The target was a DUF3489 domain-containing protein from Hyphomicrobiales.

Target sequence: MRSVESKAERVAAAKTPVKVDEPRAERVTKQERVLTLLSRTDGASIEEMMQATDWQQHSVRGFLAGTVKRKLGFLLTSLKLDDGVRRYRIETRRAR

Starting minibinder: YSDDDDDEEIEEDIEDFKKDIEEVIENYKRALRSNGGSDYAVERARQKLRNFKENMRDYFEGQDLEDSREYKEFKRKFEEILD

A model of the two together, with the target as the first chain:
């Protein structure tokens, strides 16, 4: 099991606020940003993920459930804090 | 703190989708009325509907809720609009 990454470019780093019809390479970079945020001990809120990607809320939720959880198979968890903000986190113990 | 938190998360997500659906559909209808069929404005609004529908599908399938009553109702709303 070599690389599982679809690497059009490892890190496109082209930081442009393109919301609709993003280029595929730019979308991959934003997805990697979200995964990085989710890997933190404190995870990330929906708002933080939106700001890191310039995605709308429904795009973030679709990515979490459709890609992170289902396609990639991470164990995605969340905890609602006392201020009402829900933080999401992945457990990175996947072995394929 | 407990396993019940997953149900609360899903309920919150569904409520957010319900609000977003109403907004995106209304924006599409406004584009149809206000521009008198301007191809550019209508096409952009239609593309936003398709993008939203794809994200909604990803969410509900990812949560194993593709057979839920809520998802079926949401899908019906889009089929009525995109026809």
């Amino acid at each position: 099991m070599r690389s599982v990454e679809s690497k059009a470019e490892r890190v496109a780093a082209a930081k442009t606020p393109v919301k609709v019809d993003e280029p595929r390479a730019e979308r991959v970079t934003k997805q990697e940003r979200v995964l990085t945020l989710l890997s933190r001990t404190d995870g990330a809120s929906i708002e933080e993920m939106m700001q890191a990607t310039d995605w709308q809320q429904h795009s973030v939720r679709g990515f979490l459930a459709g890609t992170v959880k289902r396609k990639l198979g991470f164990l995605l968890t969340s905890l609602k804090l006392d201020d009402g903000v829900r933080r999401y986190r992945i457990e990175t113990r996947r072995a394929r | 703190y407990s396993d019940d938190d997953d149900d609360e998360e899903i309920e919150e997500d569904i409520e957010d989708f319900k609000k977003d659906i109403e907004e995106v559909i209304e924006n599409y209808k406004r584009a149809l009325r206000s521009n008198g069929g301007s191809d550019y404005a209508v096409e952009r609004a239609r593309q936003k509907l398709r993008n939203f529908k794809e994200n909604m599908r990803d969410y509900f399938e990812g949560q194993d809720l593709e057979d839920s009553r809520e998802y079926k109702e949401f899908k019906r709303k889009f089929e009525e609009i995109l026809d």

Every structure and binding outcome here was predicted by computation rather than measured.

## Trial 1: Y59F

It would seem that Y59F left predicted affinity for the target far lower. The binder's Tyr59, on helix 2, had rested against the target's Arg61 and Ala65, and with phenylalanine the binder could not be placed reliably. Only a hydroxyl was removed, and the contacts did not explain why it mattered. The starting design remained the running best.

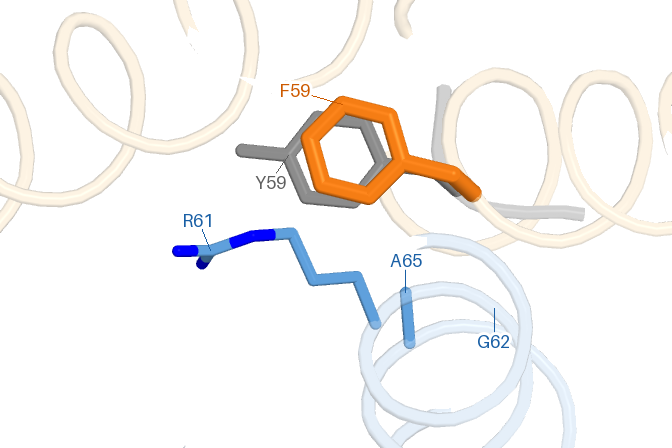
Y59F is shown with the old side chain in gray, the new one in orange, and target residues Arg61, Gly62 and Ala65 in blue. Each close-up shows one of several predicted models, with close polar atoms joined by dashes; only those that persist from model to model count as bonds in the text.

## Trial 2: E8P and E61D

Predicted affinity following E8P and E61D turned out lower. The binder's Asp61 gained a backbone hydrogen bond to the target's Arg70, which Glu61 had only grazed. But two salt bridges disappeared, from the binder's Glu8 and Asp5 to the target's Lys80 and Arg86 respectively, and Pro8 merely brushed that arginine. Those losses may have outweighed the gain.

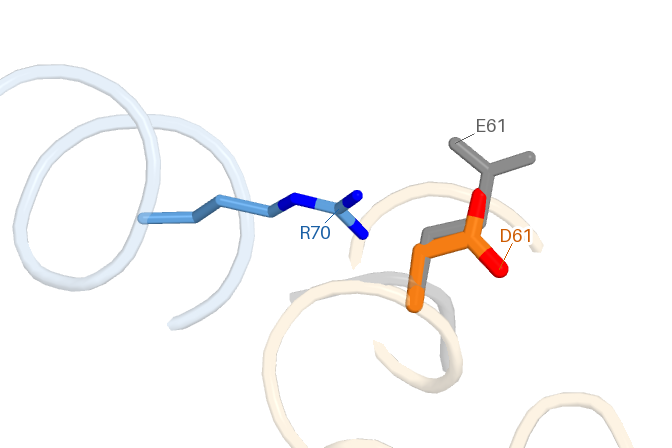
E61D is shown beside the target's Arg70.

## Trial 3: Q47N and F52L

Next came the variant with Q47N and F52L, whose computed binding was far weaker than that of the running best. The binder's Gln47 had hydrogen-bonded to the target's Asp21, and its Phe52 had leaned on the target's His58. With both side chains smaller, no dependable complex emerged, and either replacement could have been responsible.

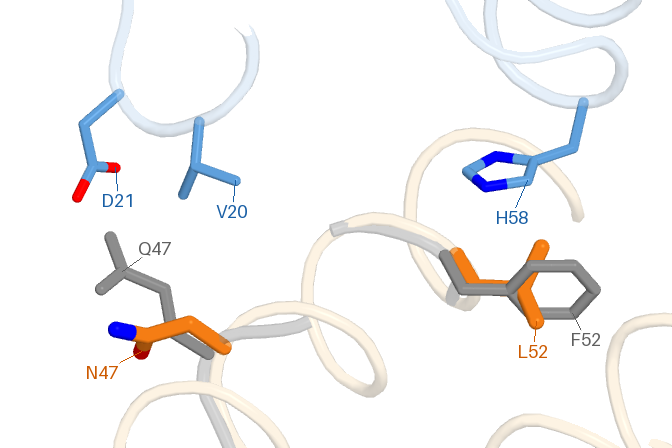
Q47N and F52L are laid onto the earlier pose, with target residues Val20, Asp21 and His58.

## Trial 4: F52L and D58A

Carrying F52L and D58A, the modelled complex appeared more stable than the running best, and both replacements were carried forward. The binder's Leu52 and Ala58 kept their predecessors' contacts with the target's His58 and Gly62, while its Asp64 gained a salt bridge to the target's Arg70.

Glycine leaves the target's backbone exposed, so a small, uncharged neighbour may have fitted better, although neither replacement was isolated. Notice that leucine was tolerated here, which cast suspicion back on Q47N.

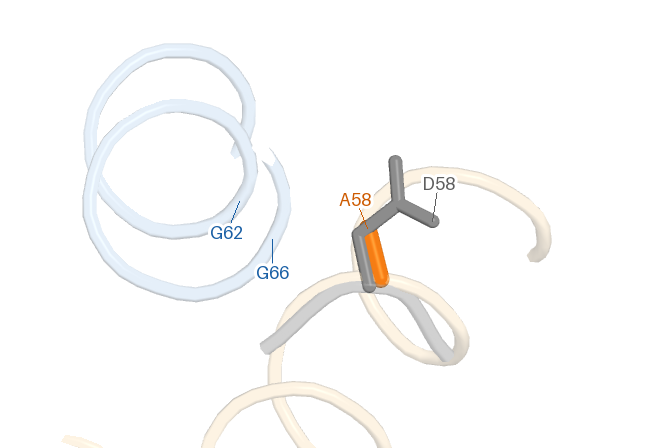
D58A is shown with the target's Gly62 and Gly66.

## Trial 5: E9H and Q63L

Put simply, E9H and Q63L were predicted to make this binder stick far less tightly. The binder's Glu9 and Gln63 had hydrogen-bonded to the target's Ser78 and Lys69 respectively. Histidine and leucine still touched the target but made neither bond. The binder also shifted, and its Asp5 lost the salt bridge to the target's Arg86, so these polar links may have held it in register.

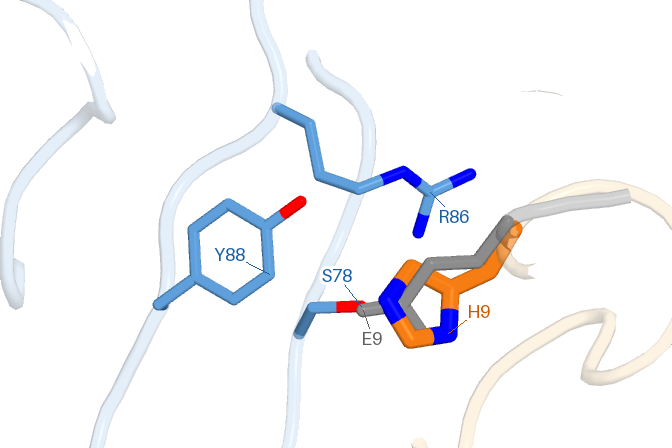
E9H is shown with the target's Ser78, Arg86 and Tyr88.

## Trial 6: F17M and A58V

F17M and A58V greatly weakened predicted binding. The binder's Phe17 had lain against the target's His58 and Arg61, and its Ala58 against the target's Gly62. Afterwards, there was no convincing bound arrangement. Losing a flat ring could have done that, as could adding bulk beside the glycine.

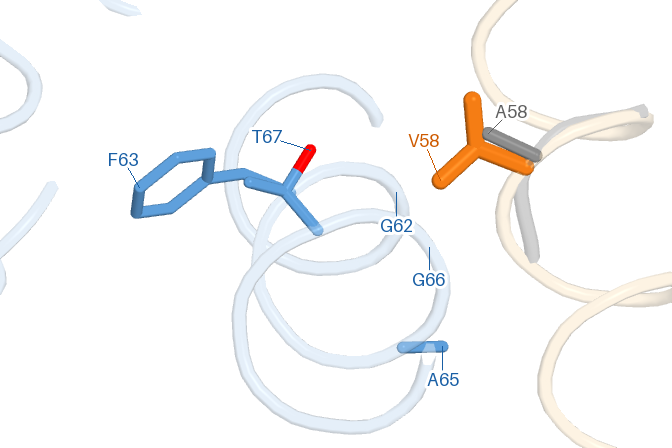
A58V is laid onto the earlier pose, with target residues Gly62, Phe63, Ala65, Gly66 and Thr67.

## Trial 7: Y59I

It would seem that Y59I left computed affinity far lower. The binder's Tyr59 had covered the target's Arg61 and Ala65, whereas isoleucine gave no trustworthy placement. Remember that phenylalanine had fared badly too, so the site probably needed the whole tyrosine, with its reach and polar tip.

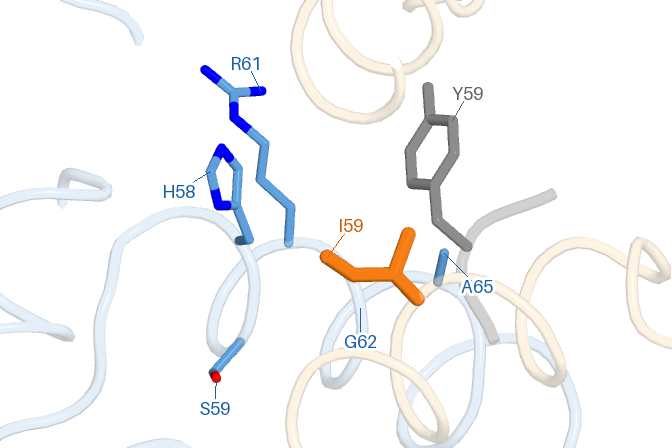
Y59I is shown with the target's His58, Ser59, Arg61, Gly62 and Ala65.

## Trial 8: E12Q and A58T

Following E12Q and A58T, predicted affinity turned out much lower. The binder's Glu12 had formed salt bridges with the target's Lys80 and Arg86, which neutral glutamine cannot do. Threonine, meanwhile, introduced a branch where alanine had met the target's Gly62. The binder's position became uncertain, and either change was a plausible cause.

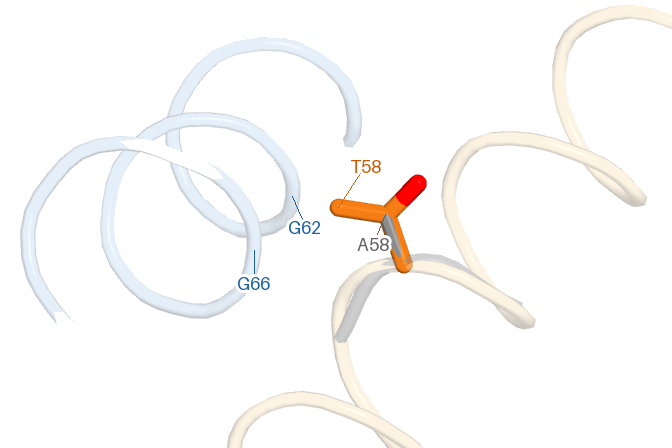
A58T is laid onto the earlier pose, with the target's Gly62 and Gly66.

## Trial 9: D16H and N55H

Here the variant carried D16H and N55H, and its modelled binding was weaker than that of the running best. At binder position 16, histidine traded a salt bridge to the target's Arg61 for hydrogen bonds to Gln57 and Arg61. At position 55, it preserved asparagine's hydrogen bonds to the target's His58 and Ser59. The binder's Asp64 also lost its salt bridge to the target's Arg70, but no single cause could be separated out.

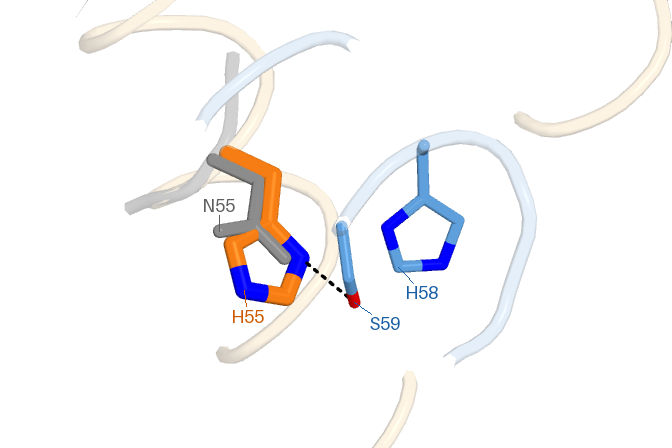
N55H is shown with the target's His58 and Ser59.

## Trial 10: D20P and D64Y

With D20P and D64Y, the predicted complex appeared far less stable than the running best. The binder's Asp20 had touched the target's His58, and its loop residue Asp64 had paired with the target's Arg70. No reliable docking remained. Proline may have disrupted helix 1, and tyrosine could not supply the lost charge.

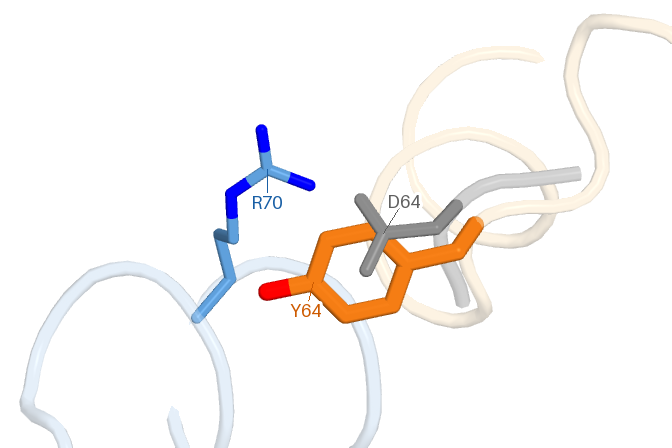
D64Y is laid onto the earlier pose, beside the target's Arg70.

## Trial 11: D16L and L52E

In short, D16L and L52E were expected to make the binder stick much less tightly. Its Asp16 had touched the target's Gln57 and formed a salt bridge with Arg61, while its Leu52 had offered a nonpolar surface to the target's His58. The variant found no well-defined position, perhaps because one charge was removed, or because another entered a packed site.

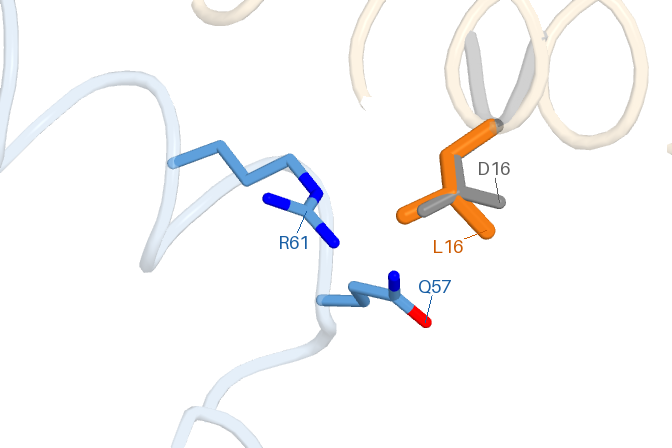
D16L is laid onto the earlier pose, with the target's Gln57 and Arg61.

## Trial 12: D5F and E9V

D5F and E9V weakened computed binding. The binder gave up Asp5's salt bridge to the target's Arg86 and Glu9's hydrogen bond to the target's Ser78, and it moved. Its Phe5 now met the target's Ala65, Lys69 and Leu76, its Tyr1 reached target residues Thr77 through Leu79, and its Val9 only skimmed the arginine. The new packing apparently did not repay the lost polar contacts.

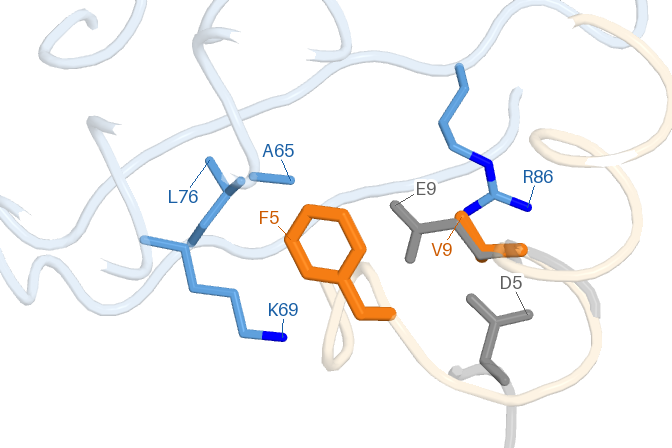
D5F and E9V are shown with the old binder laid onto the new pose, alongside target residues Ala65, Lys69, Leu76 and Arg86.

## Trial 13: A58V

It would seem that A58V alone left predicted affinity far lower. Where the binder's Ala58 had sat against the target's Gly62, valine yielded no credible complex. Recall that the starting design had accommodated aspartate, so the likely problem was branching right next to the backbone, a feature threonine shares. This also meant that trial 6 told us little about F17M.

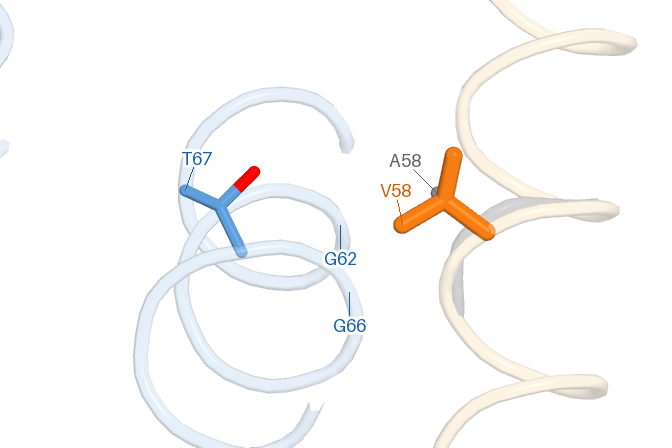
A58V is laid onto the earlier pose, with the target's Gly62, Gly66 and Thr67.

## Trial 14: N55E

Computed affinity following N55E turned out far lower. The binder's Glu55 still touched the target's His58 and Ser59 but lost both of asparagine's hydrogen bonds. The backbone hydrogen bond between the binder's Glu61 and the target's Arg70 went too. Asparagine and histidine can both donate hydrogen bonds, so the longer, charged glutamate may have had unsuitable chemistry or reach.

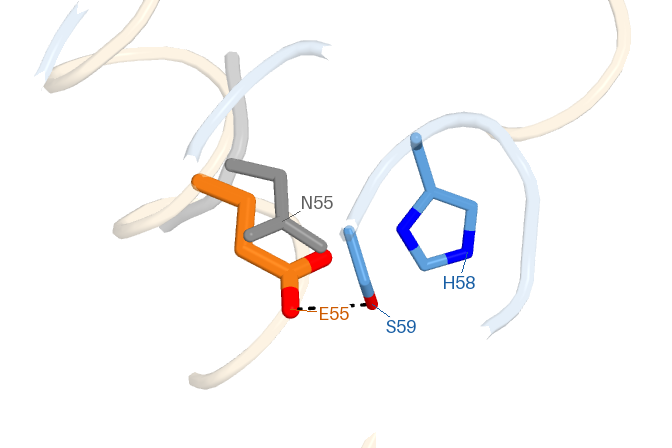
N55E is shown with the target's His58 and Ser59.

## Trial 15: E9Q and A58S

The next variant carried E9Q and A58S, and its predicted binding was about on par with that of the running best. The binder's Gln9 kept the hydrogen bond to the target's Ser78 and touched Tyr88 as well as Arg86, suggesting that charge was dispensable there. Its small, unbranched Ser58 stayed against the target's Gly62 and added a hydrogen bond to that backbone. Neither replacement was carried forward.

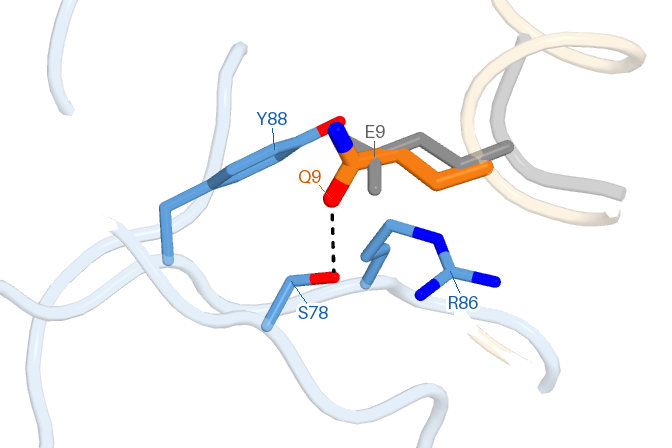
E9Q is shown with the target's Ser78, Arg86 and Tyr88.

## Trial 16: L52T

Carrying L52T, the modelled complex appeared much less stable than the running best. Yet the binder's Thr52 still lay against the target's His58, and even added a hydrogen bond. Taken with phenylalanine, leucine and glutamate, this suggested that a sizeable nonpolar surface was worth more here than a polar bond.

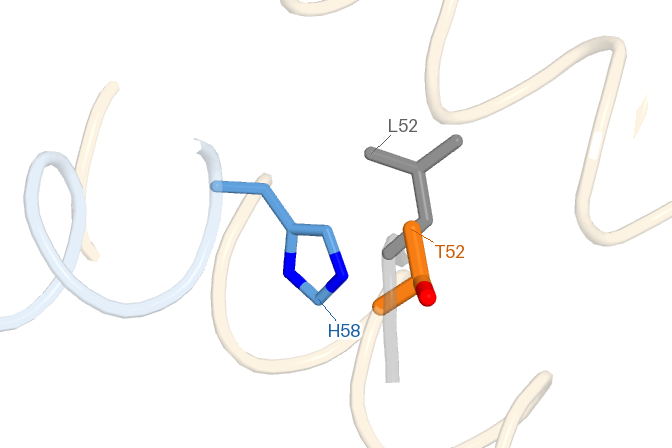
L52T is shown beside the target's His58.

## Trial 17: Y1S and D4E

Put simply, Y1S and D4E were predicted to make the binder stick more tightly, and both joined the running best. Neither binder position had a persistent contact with the target before or after, so the contacts did not explain the gain. Glutamate generally suits helices better than aspartate, but any such contribution remained a guess.

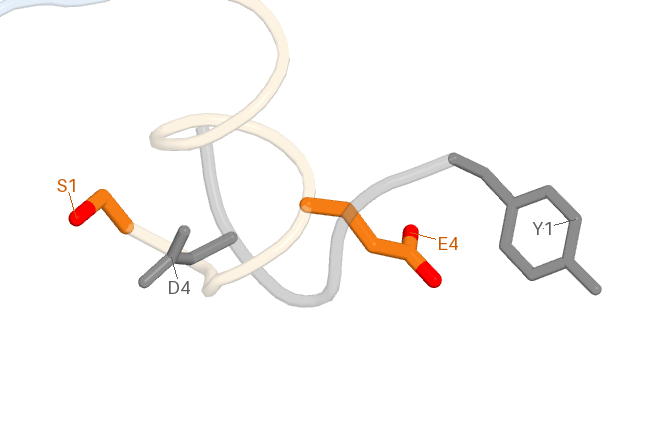
Y1S and D4E are shown with the old binder laid onto the new pose and no target residue near enough to draw.

## Trial 18: D16F

D16F improved predicted binding and was kept. The binder's Asp16 had touched the target's Gln57 and Arg61, forming a salt bridge with the latter. Phenylalanine surrendered that bridge but spread across both residues and the target's His58, which the binder's Asp20 stopped touching. Aromatic rings pack well against histidine and arginine, which may explain the gain, especially as the binder's Asp13 still paired with that arginine.

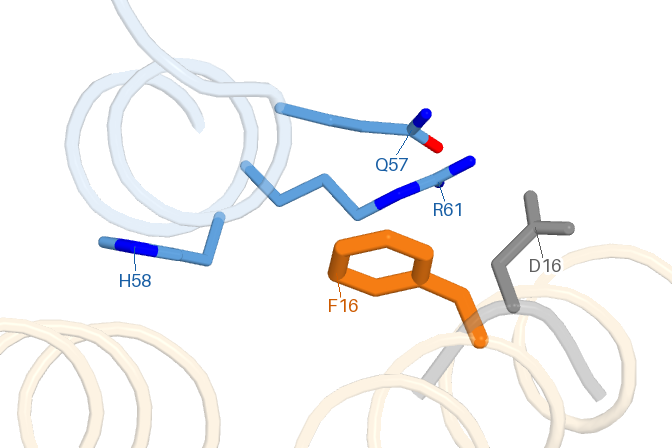
D16F is shown with the target's Gln57, His58 and Arg61.

## What this target wants from a binder

The overall best design carried Y1S, D4E, D16F, F52L and D58A. Its interface was modelled with confidence, and its predicted binding was far better than that of the starting design.

Final sequence: SSDEDDDEEIEEDIEFFKKDIEEVIENYKRALRSNGGSDYAVERARQKLRNLKENMRAYFEGQDLEDSREYKEFKRKFEEILD

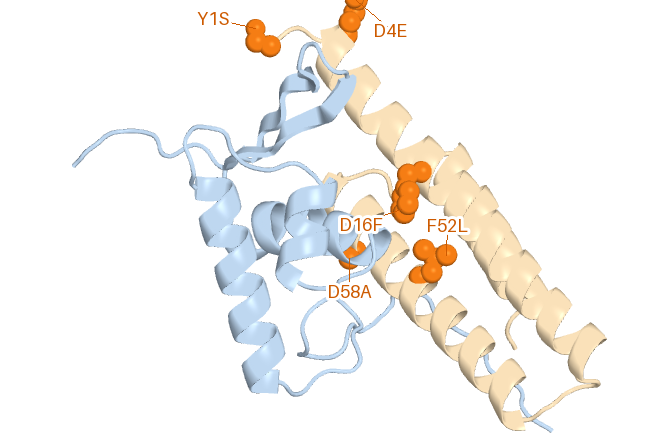
The whole final complex is shown with the target in pale blue, the binder in pale orange, and side chains that differ from the start as orange spheres.

So what did the predictions favor? Along binder helix 1, they favored acids facing the target's basic residues: Asp5, Glu8 and Glu12 toward Lys80 and Arg86, and Asp13 toward Arg61. Position 9 appeared to need a hydrogen bond to the target's Ser78, from glutamate or glutamine.

Around the target's His58 and Arg61, they favored broad packing surfaces, supplied by the binder's Phe16, Phe17, Leu52 and Tyr59. Single replacements supported this at positions 16, 52 and 59, with tyrosine specifically preferred at 59. Asparagine suited position 55, hydrogen-bonding to the target's His58 and Ser59, while alanine or serine suited position 58, opposite the target's Gly62. Farther along, the binder's Gln63 bonded to the target's Lys69, and its Glu61 and Glu66 engaged the target's Arg70.

The clearest things to avoid in the binder were valine at 58, threonine at 52, glutamate at 55, and phenylalanine or isoleucine at 59. Prolines in helix 1 and threonine at 58 also fared poorly, though only in paired replacements. Finally, the predictions favored fit over simply adding polar bonds: an extra hydrogen bond accompanied a large loss at position 52, while trading a salt bridge for an aromatic ring brought a gain at position 16.